# Mutating a minibinder against a MoaF-related domain-containing protein

The target is a MoaF-related domain-containing protein from Alphaproteobacteria.

Target sequence: MKAINAYHADGRSMTYTITGGATDGATGTVEYEWRHLPGGCFVISWQEGDGATVTHLDDFDAQRSLTFYTTPDRQFYRLEGSLKLSTI

Starting binder: NNVVFAPEIDYNEKVSEEDELESLMRELEEVQRQIDSFGKRIEEVKRSGSKESRRALEMMEFIYNSLKSFAVKLSKEIEELKKRLEKQQ

Predicted complex (target, then binder):
Amino acid sequence: MKAINAYHADGRSMTYTITGGATDGATGTVEYEWRHLPGGCFVISWQEGDGATVTHLDDFDAQRSLTFYTTPDRQFYRLEGSLKLSTI
Amino acid sequence: NNVVFAPEIDYNEKVSEEDELESLMRELEEVQRQIDSFGKRIEEVKRSGSKESRRALEMMEFIYNSLKSFAVKLSKEIEELKKRLEKQQ
């Protein structure tokens, strides 16, 4: 499973696209919040239209991401992956 | 809307069992390309002059600095590995 998280110039919205896995082809545009923590990691979070919550710890210094995903019916997923910039 | 950057996360772990030095050198080349292109993208967004983009630019500058930091660390790791391999000869 791969996710491409396209951040918009408005600094408020991003569009995610999922390839592979059970949610292949899933896409949506959300409003996100972020903070840059001491140590160079981003905490980025948003809520999806169905009420799901997503939190990322994106560490570009290490090229790794942690993702915490809670579904509207309270299933909880902890995901980890490699992090890189897509060509745009 | 105009996309300014797009991180990709690959949740399928891929383990390299091949030449560690070759893998690191390819990774450094890729990161250097990302640094160059992302720096140009930051300047393009700055030239557009939109105050809306200020928050996005702040995020982009943090990412840019992190990429440079990663490249420095990777360069050091490559040089250390080269020295170890030379001692094995």

However plausible they look, all the structures and binding effects here are computed predictions, and none has been measured.

## Design 1: F70G

Predicted binding after F70G is better than that of the starting design. Phe70, on the binder's second helix, rests against target Asp61 and Gln63, whereas glycine only grazes Asp61. With the ring gone, binder Val31 and Gln34 reach target Gln63, and binder Pro7 meets target Leu85, although binder Ser66 loses its hydrogen bond to target Asp61. The ring may have been holding the first helix away from the target. This design becomes the incumbent.

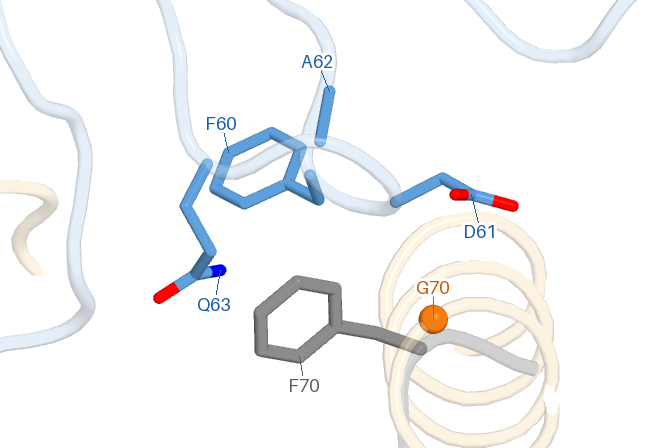
F70G, with the old side chain in gray, the new residue in orange, and target Phe60, Asp61, Ala62 and Gln63 in blue. The close-ups each come from a single predicted structure, whose polar contacts are dashed; the text follows the consensus of the predictions, so the two can differ.

## Design 2: P7N+G70K

P7N+G70K appears highly detrimental to predicted binding. In the binder's strand, Asn7 adds a hydrogen bond to target Asn5 and touches Leu83, but gives up proline's nonpolar contacts with target Tyr7, Phe60 and Leu85. Binder Lys70 reaches target Asp61 and Gln63, while the first helix loses its grip on Gln63. Both lost hydrophobic packing and renewed bulk at position 70 could contribute. The incumbent stays.

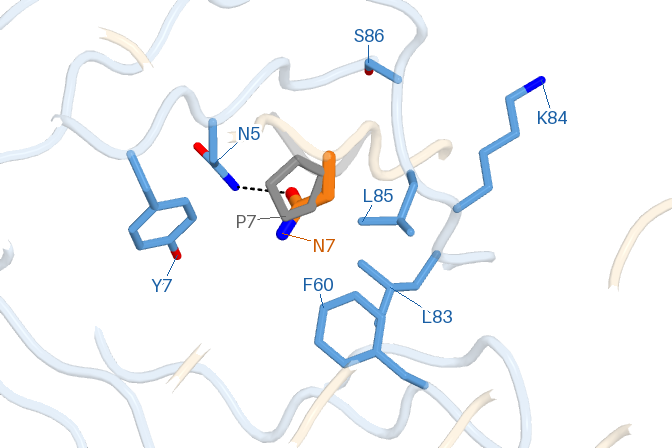
P7N among target Asn5, Tyr7, Phe60, Leu83 and Leu85.

## Design 3: Q34A+M59F

The computed effect of Q34A+M59F is unfavorable for binding. Gln34, on the binder's first helix, hydrogen-bonds to target Gln63 and the Leu85 backbone, which alanine's methyl group cannot do. On the second helix, Phe59 keeps methionine's contacts with target Tyr7, Trp34, Phe42 and Ile44 and adds Tyr32. The missing hydrogen bonds look like the more likely cost, but this pair cannot settle that. Neither mutation is kept.

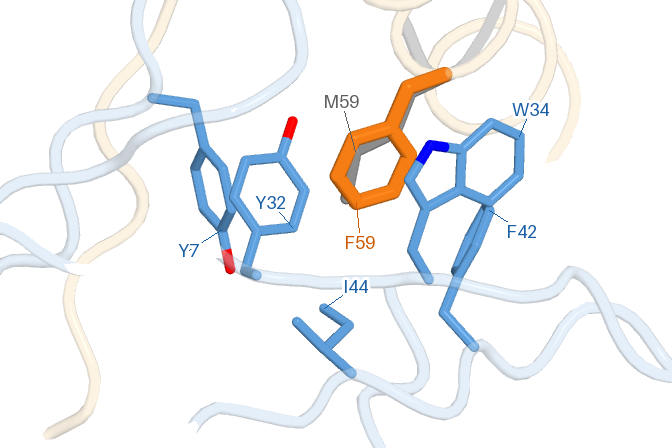
M59F beside target Tyr7, Tyr32, Trp34, Phe42 and Ile44.

## Design 4: F5L+Y11S

With F5L+Y11S, the binder's modelled hold on the target is much looser. Binder Leu5 preserves the backbone bond and packing with target Tyr7. Binder Tyr11, in the loop after the strand, lies against target Met1, Thr67, Leu79 and Glu80 and hydrogen-bonds to Thr67, while serine retains only the backbone bond to Met1. Uncovering that patch probably hurts, though a cost from F5L cannot be excluded. The incumbent stands.

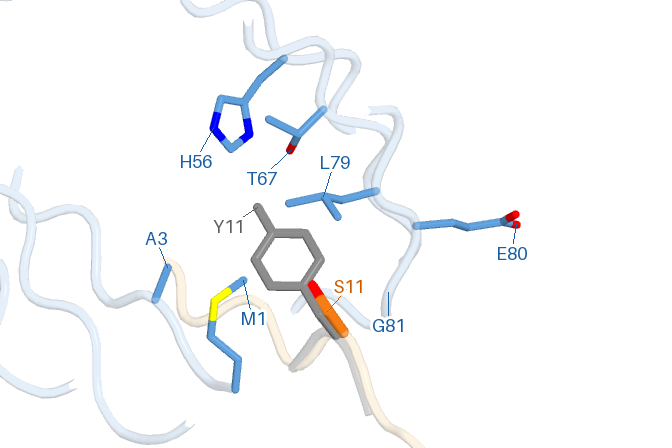
Y11S with target Met1, Thr67, Leu79 and Glu80.

## Design 5: N2P

The N2P variant is predicted to bind about as well as the incumbent. Near the binder's N-terminus, proline keeps the backbone hydrogen bond with target Ala9 and adds some packing there, while binder Asn1 gains hydrogen bonds to target His8 and Asp10. These additions bring no clear benefit, perhaps because a chain end is mobile and exposed to water. Asn2 stays.

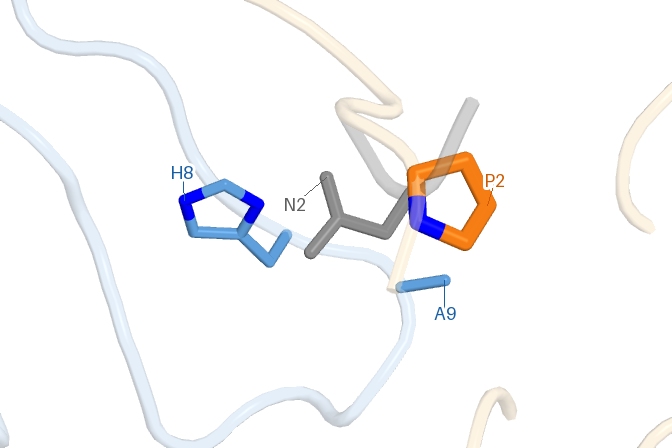
N2P next to target His8 and Ala9.

## Design 6: I63Y

With I63Y in place, the binder is expected to bind far worse. Ile63, on its second helix, sits against target Phe42 and Phe60. The variant cannot be placed reliably on the target, so its contacts are unknown. One guess is that a longer, rigid side chain with a polar tip fits poorly against those rings. The mutation is dropped.

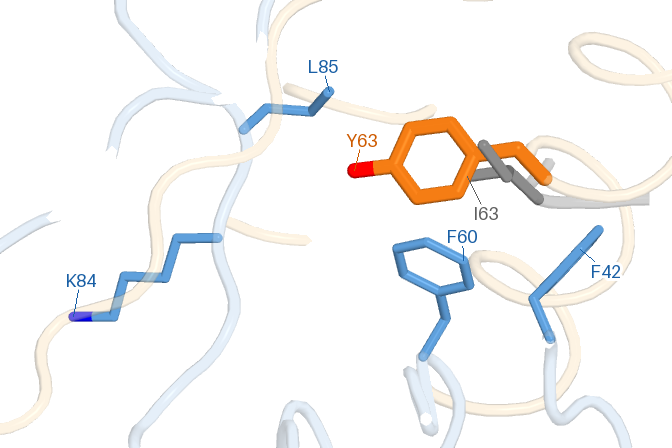
I63Y with target Phe42, Phe60, Lys84 and Leu85.

## Design 7: A56I+M59F

Predicted binding after A56I+M59F is on par with the incumbent's. Both mutations enlarge side chains on the binder's second helix: Ile56 settles against target Gly11, and Phe59 again reaches target Tyr32. Binder Leu67 gains contact with target Phe60, but binder Ser53 loses its hydrogen bond to the target's Ala9 backbone. Gains and losses may cancel. The pair is not kept, though it shows that Phe59 can be tolerated in the model.

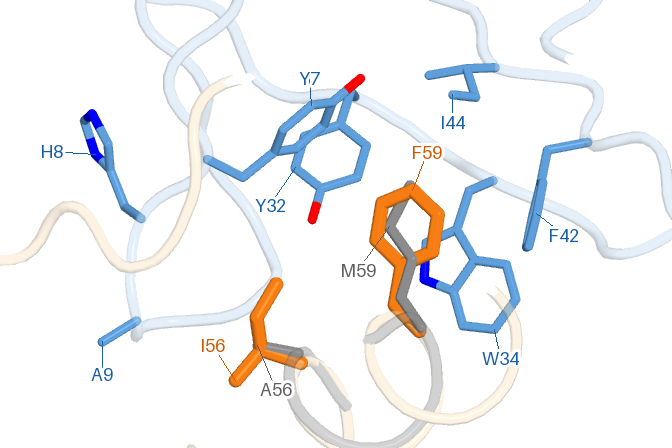
M59F and A56I near target Tyr7, Ala9, Tyr32, Trp34 and Phe42.

## Design 8: D10E+S53G

D10E+S53G appears detrimental to modelled binding. In the binder's strand, Glu10 keeps the backbone bond with target Ser82 but loses aspartate's contact with target Lys2. On the second helix, Gly53 lacks the hydroxyl that bonded to target Ala9, and nearby binder Arg55 leaves target Trp34 for the backbone of Gly11. Glycine may also loosen the helix, but either mutation could be responsible. Both are discarded.

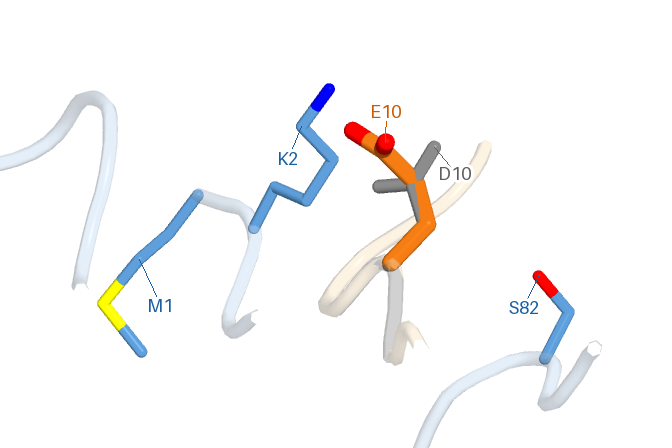
D10E alongside target Met1, Lys2 and Ser82.

## Design 9: I9V+E52K

The predicted effect of I9V+E52K is roughly neutral for binding. In the binder's strand, Val9 keeps the backbone pairing with target Ala3 and the contacts with Ser65 and Gly81, losing only Leu83. Binder position 52, on the second helix, merely skims target Ala9, Asp10 and Gly11 with either charge. Such modest changes fit the outcome, and the incumbent remains.

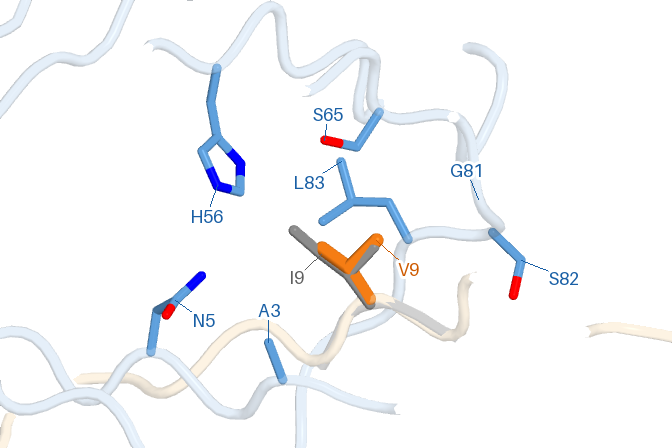
I9V with target Ala3, Ser65, Gly81 and Leu83.

## Design 10: I9V+S23H

With I9V+S23H, the binder's computed hold on the target is tighter. Binder Val9 again gives up target Leu83, and position 23, on the first helix, makes no lasting contact with the target as serine or histidine. The contacts do not explain the gain. Design 9 hints that His23 matters, but it also carried E52K, so neither mutation is isolated. Both join F70G in the new incumbent.

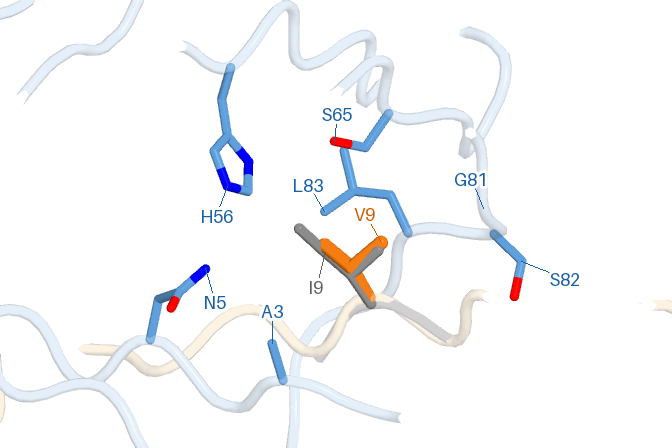
I9V amid target Ala3, Asn5, His56, Ser65, Gly81 and Leu83.

## Design 11: Q34A+A56I

The Q34A+A56I variant is predicted to bind worse than the incumbent. Binder Ala34 again forfeits the hydrogen bonds to target Gln63 and Leu85, while binder Ile56 meets target Gly11. Elsewhere, binder Ala6, Ser53 and Met59 lose interactions with target Ser86, Ala9 and Phe42, respectively. Both pairs containing Q34A fare worse while A56I+M59F is neutral, which suggests, without isolating it, that the glutamine is valuable. The incumbent is unchanged.

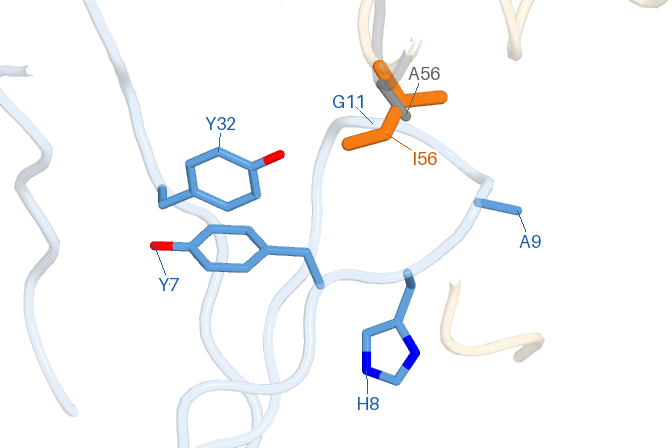
A56I near target His8, Ala9 and Gly11.

## Design 12: Y11E+Q34D

With Y11E+Q34D in place, the binder is expected to bind much more weakly. Binder Glu11 still touches target Leu79 and Glu80, but loses the packing against Met1 and Thr67 and the hydrogen bond to Thr67. Binder Asp34 contacts target Leu85 without glutamine's hydrogen bonds. A charged carboxylate cannot donate a hydrogen bond and is costly to take out of water, so it may suit neither site. The pair is rejected.

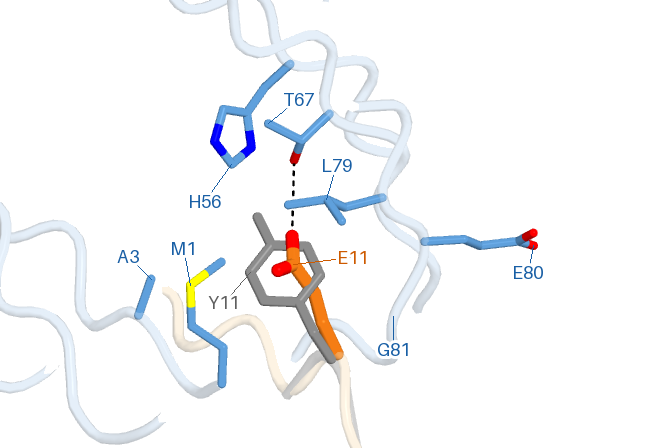
Y11E beside target Met1, Thr67, Leu79 and Glu80.

## Design 13: S66A

Modelled binding after S66A is about level with the incumbent's. On the binder's second helix, alanine touches target Phe60 and Asp61 just as serine does. Serine's hydrogen bond to Asp61 already disappeared with F70G, so its hydroxyl probably has little left to offer. With no clear gain, Ser66 stays.

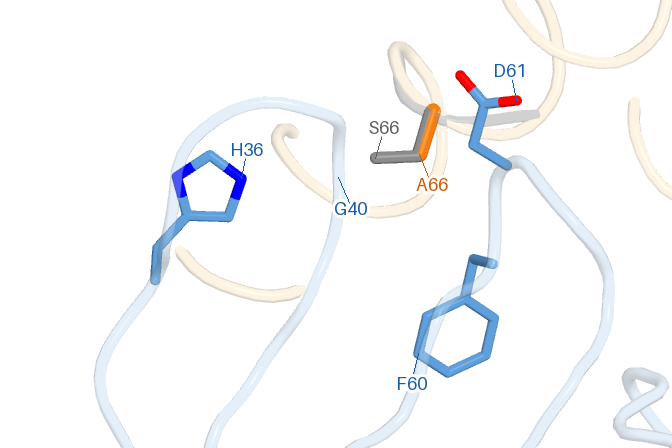
S66A with target His36, Gly40, Phe60 and Asp61.

## Design 14: L67S

L67S appears harmful to predicted binding. Leu67, on the binder's second helix, only brushes target Phe60, Gln63 and Leu85. Yet with serine there, binder Val31 and Gln34 lose target Gln63, and Gln34 also leaves target Lys84. The leucine likely supports the packing that positions the first helix, so a residue can matter with little direct contact. Leu67 is retained.

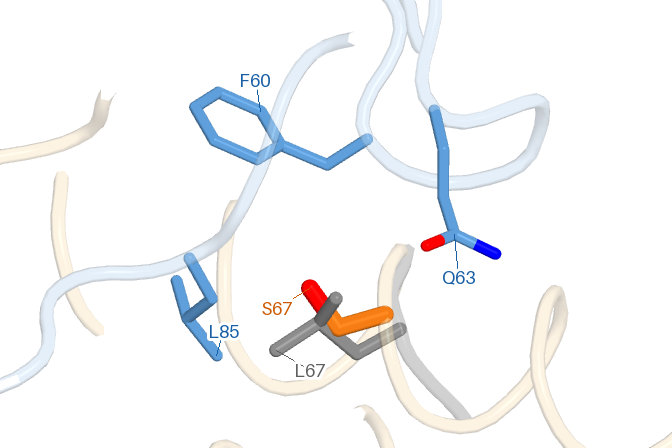
L67S near target Phe60, Gln63 and Leu85.

## Design 15: V9W

The computed effect of V9W is strongly unfavorable for binding. From the binder's strand, tryptophan reaches target Asn5, His56, Asp58 and Leu83 and hydrogen-bonds to His56. It loses target Gly81, however, and binder Asn12 loses its bond to the target's Met1 backbone. The indole may be too large for a site that accepts valine or isoleucine, in which case the added contacts reflect crowding. Val9 stays.

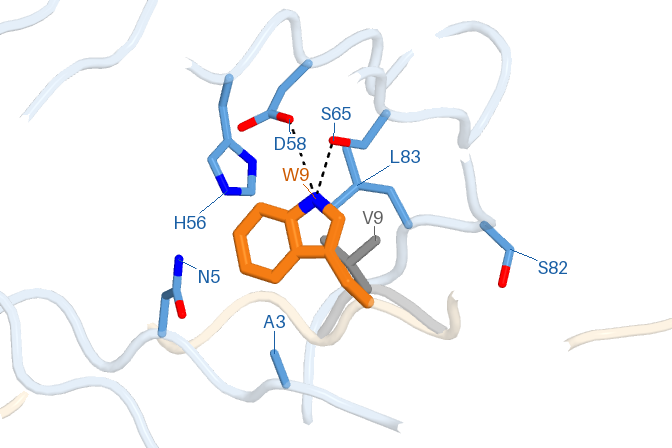
V9W among target Ala3, Asn5, His56, Asp58, Ser65 and Leu83.

## Design 16: F5Y+V9I

With F5Y+V9I, the binder's predicted hold on the target is looser. Binder Tyr5 engages target Tyr7 as phenylalanine does, and binder Ile9 recovers target Leu83. The losses lie on the second helix, where Arg55 loses its bond to the target's Trp34 backbone and Met59 parts from target Tyr7. The local contacts do not explain the decline, though a small shift of that helix might. Neither mutation is kept.

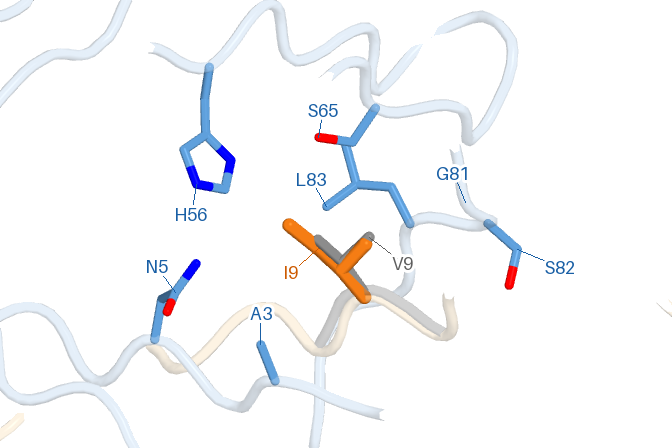
V9I with target Ala3, Ser65, Gly81 and Leu83.

## Design 17: P7F+E8F

The P7F+E8F variant is modelled as binding worse. In the binder's strand, Phe7 gains target Leu83 and Lys84 but loses Tyr7. Binder Phe8 touches target Lys2, but cannot replace glutamate's salt bridge to it or its hydrogen bond to target Ser86. Binder Ala6 also loses a bond to Ser86. The extra aromatic surface seems not to repay these losses, though the two mutations cannot be separated. The incumbent stands.

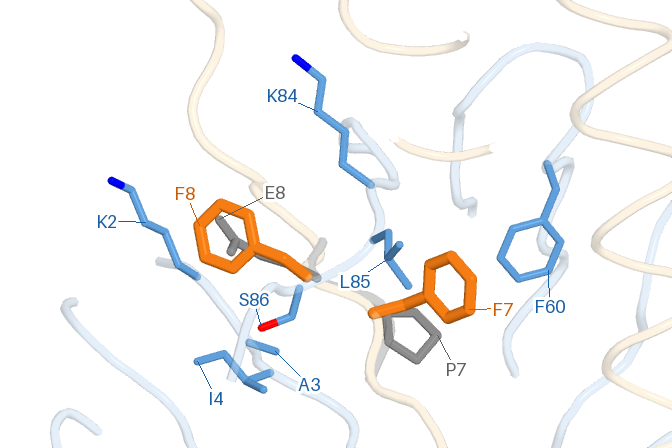
P7F and E8F beside target Lys2, Ile4, Phe60, Lys84, Leu85 and Ser86.

## The final design: F70G+I9V+S23H

The best binder overall is design 10, which carries F70G+I9V+S23H. It is predicted to bind far better than the start, and its interface is modelled with confidence.

Final binder: NNVVFAPEVDYNEKVSEEDELEHLMRELEEVQRQIDSFGKRIEEVKRSGSKESRRALEMMEFIYNSLKSGAVKLSKEIEELKKRLEKQQ

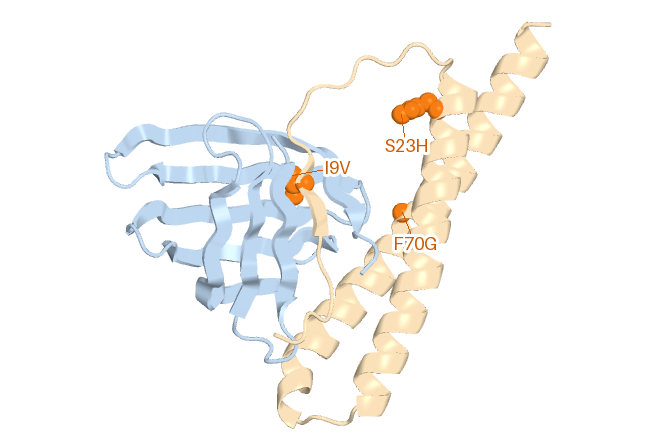
The whole final complex, with the target in pale blue, the binder in pale orange, and the F70G, I9V and S23H sites as orange spheres.

## What this target wants from a binder

The predictions favor an extended N-terminal segment whose backbone pairs with the target along Met1 to Ala9 on one side and Ser82 to Ser86 on the other. On that binder segment, they favor Pro7 for nonpolar packing, Glu8 for the salt bridge to target Lys2, a compact branched residue such as valine at 9, and Tyr11 to cover the patch around target Thr67. The evidence for positions 7, 8 and 11 comes only from paired mutations.

On the binder's second helix, the favored models set hydrophobic Met59, Phe62 and Ile63 against the target's aromatic surface of Tyr7, Trp34, Phe42 and Phe60, while binder Ser69 and Lys73 make polar contacts with target Asp61. The predictions also favor leucine at binder position 67 and glycine at 70, apparently because these let binder Val31 and Gln34 reach target Gln63. Glutamine's long, hydrogen-bonding side chain seems to suit position 34.

The predictions argue against tryptophan at binder position 9, tyrosine at 63, serine at 67 and bulk at 70, and probably against small or acidic replacements at 11 and 34. Binder positions 2, 52 and 66 look tolerant of the changes tried. Overall, they favor side chains that fit the available room and preserve neighboring interactions over those that simply touch more of the target.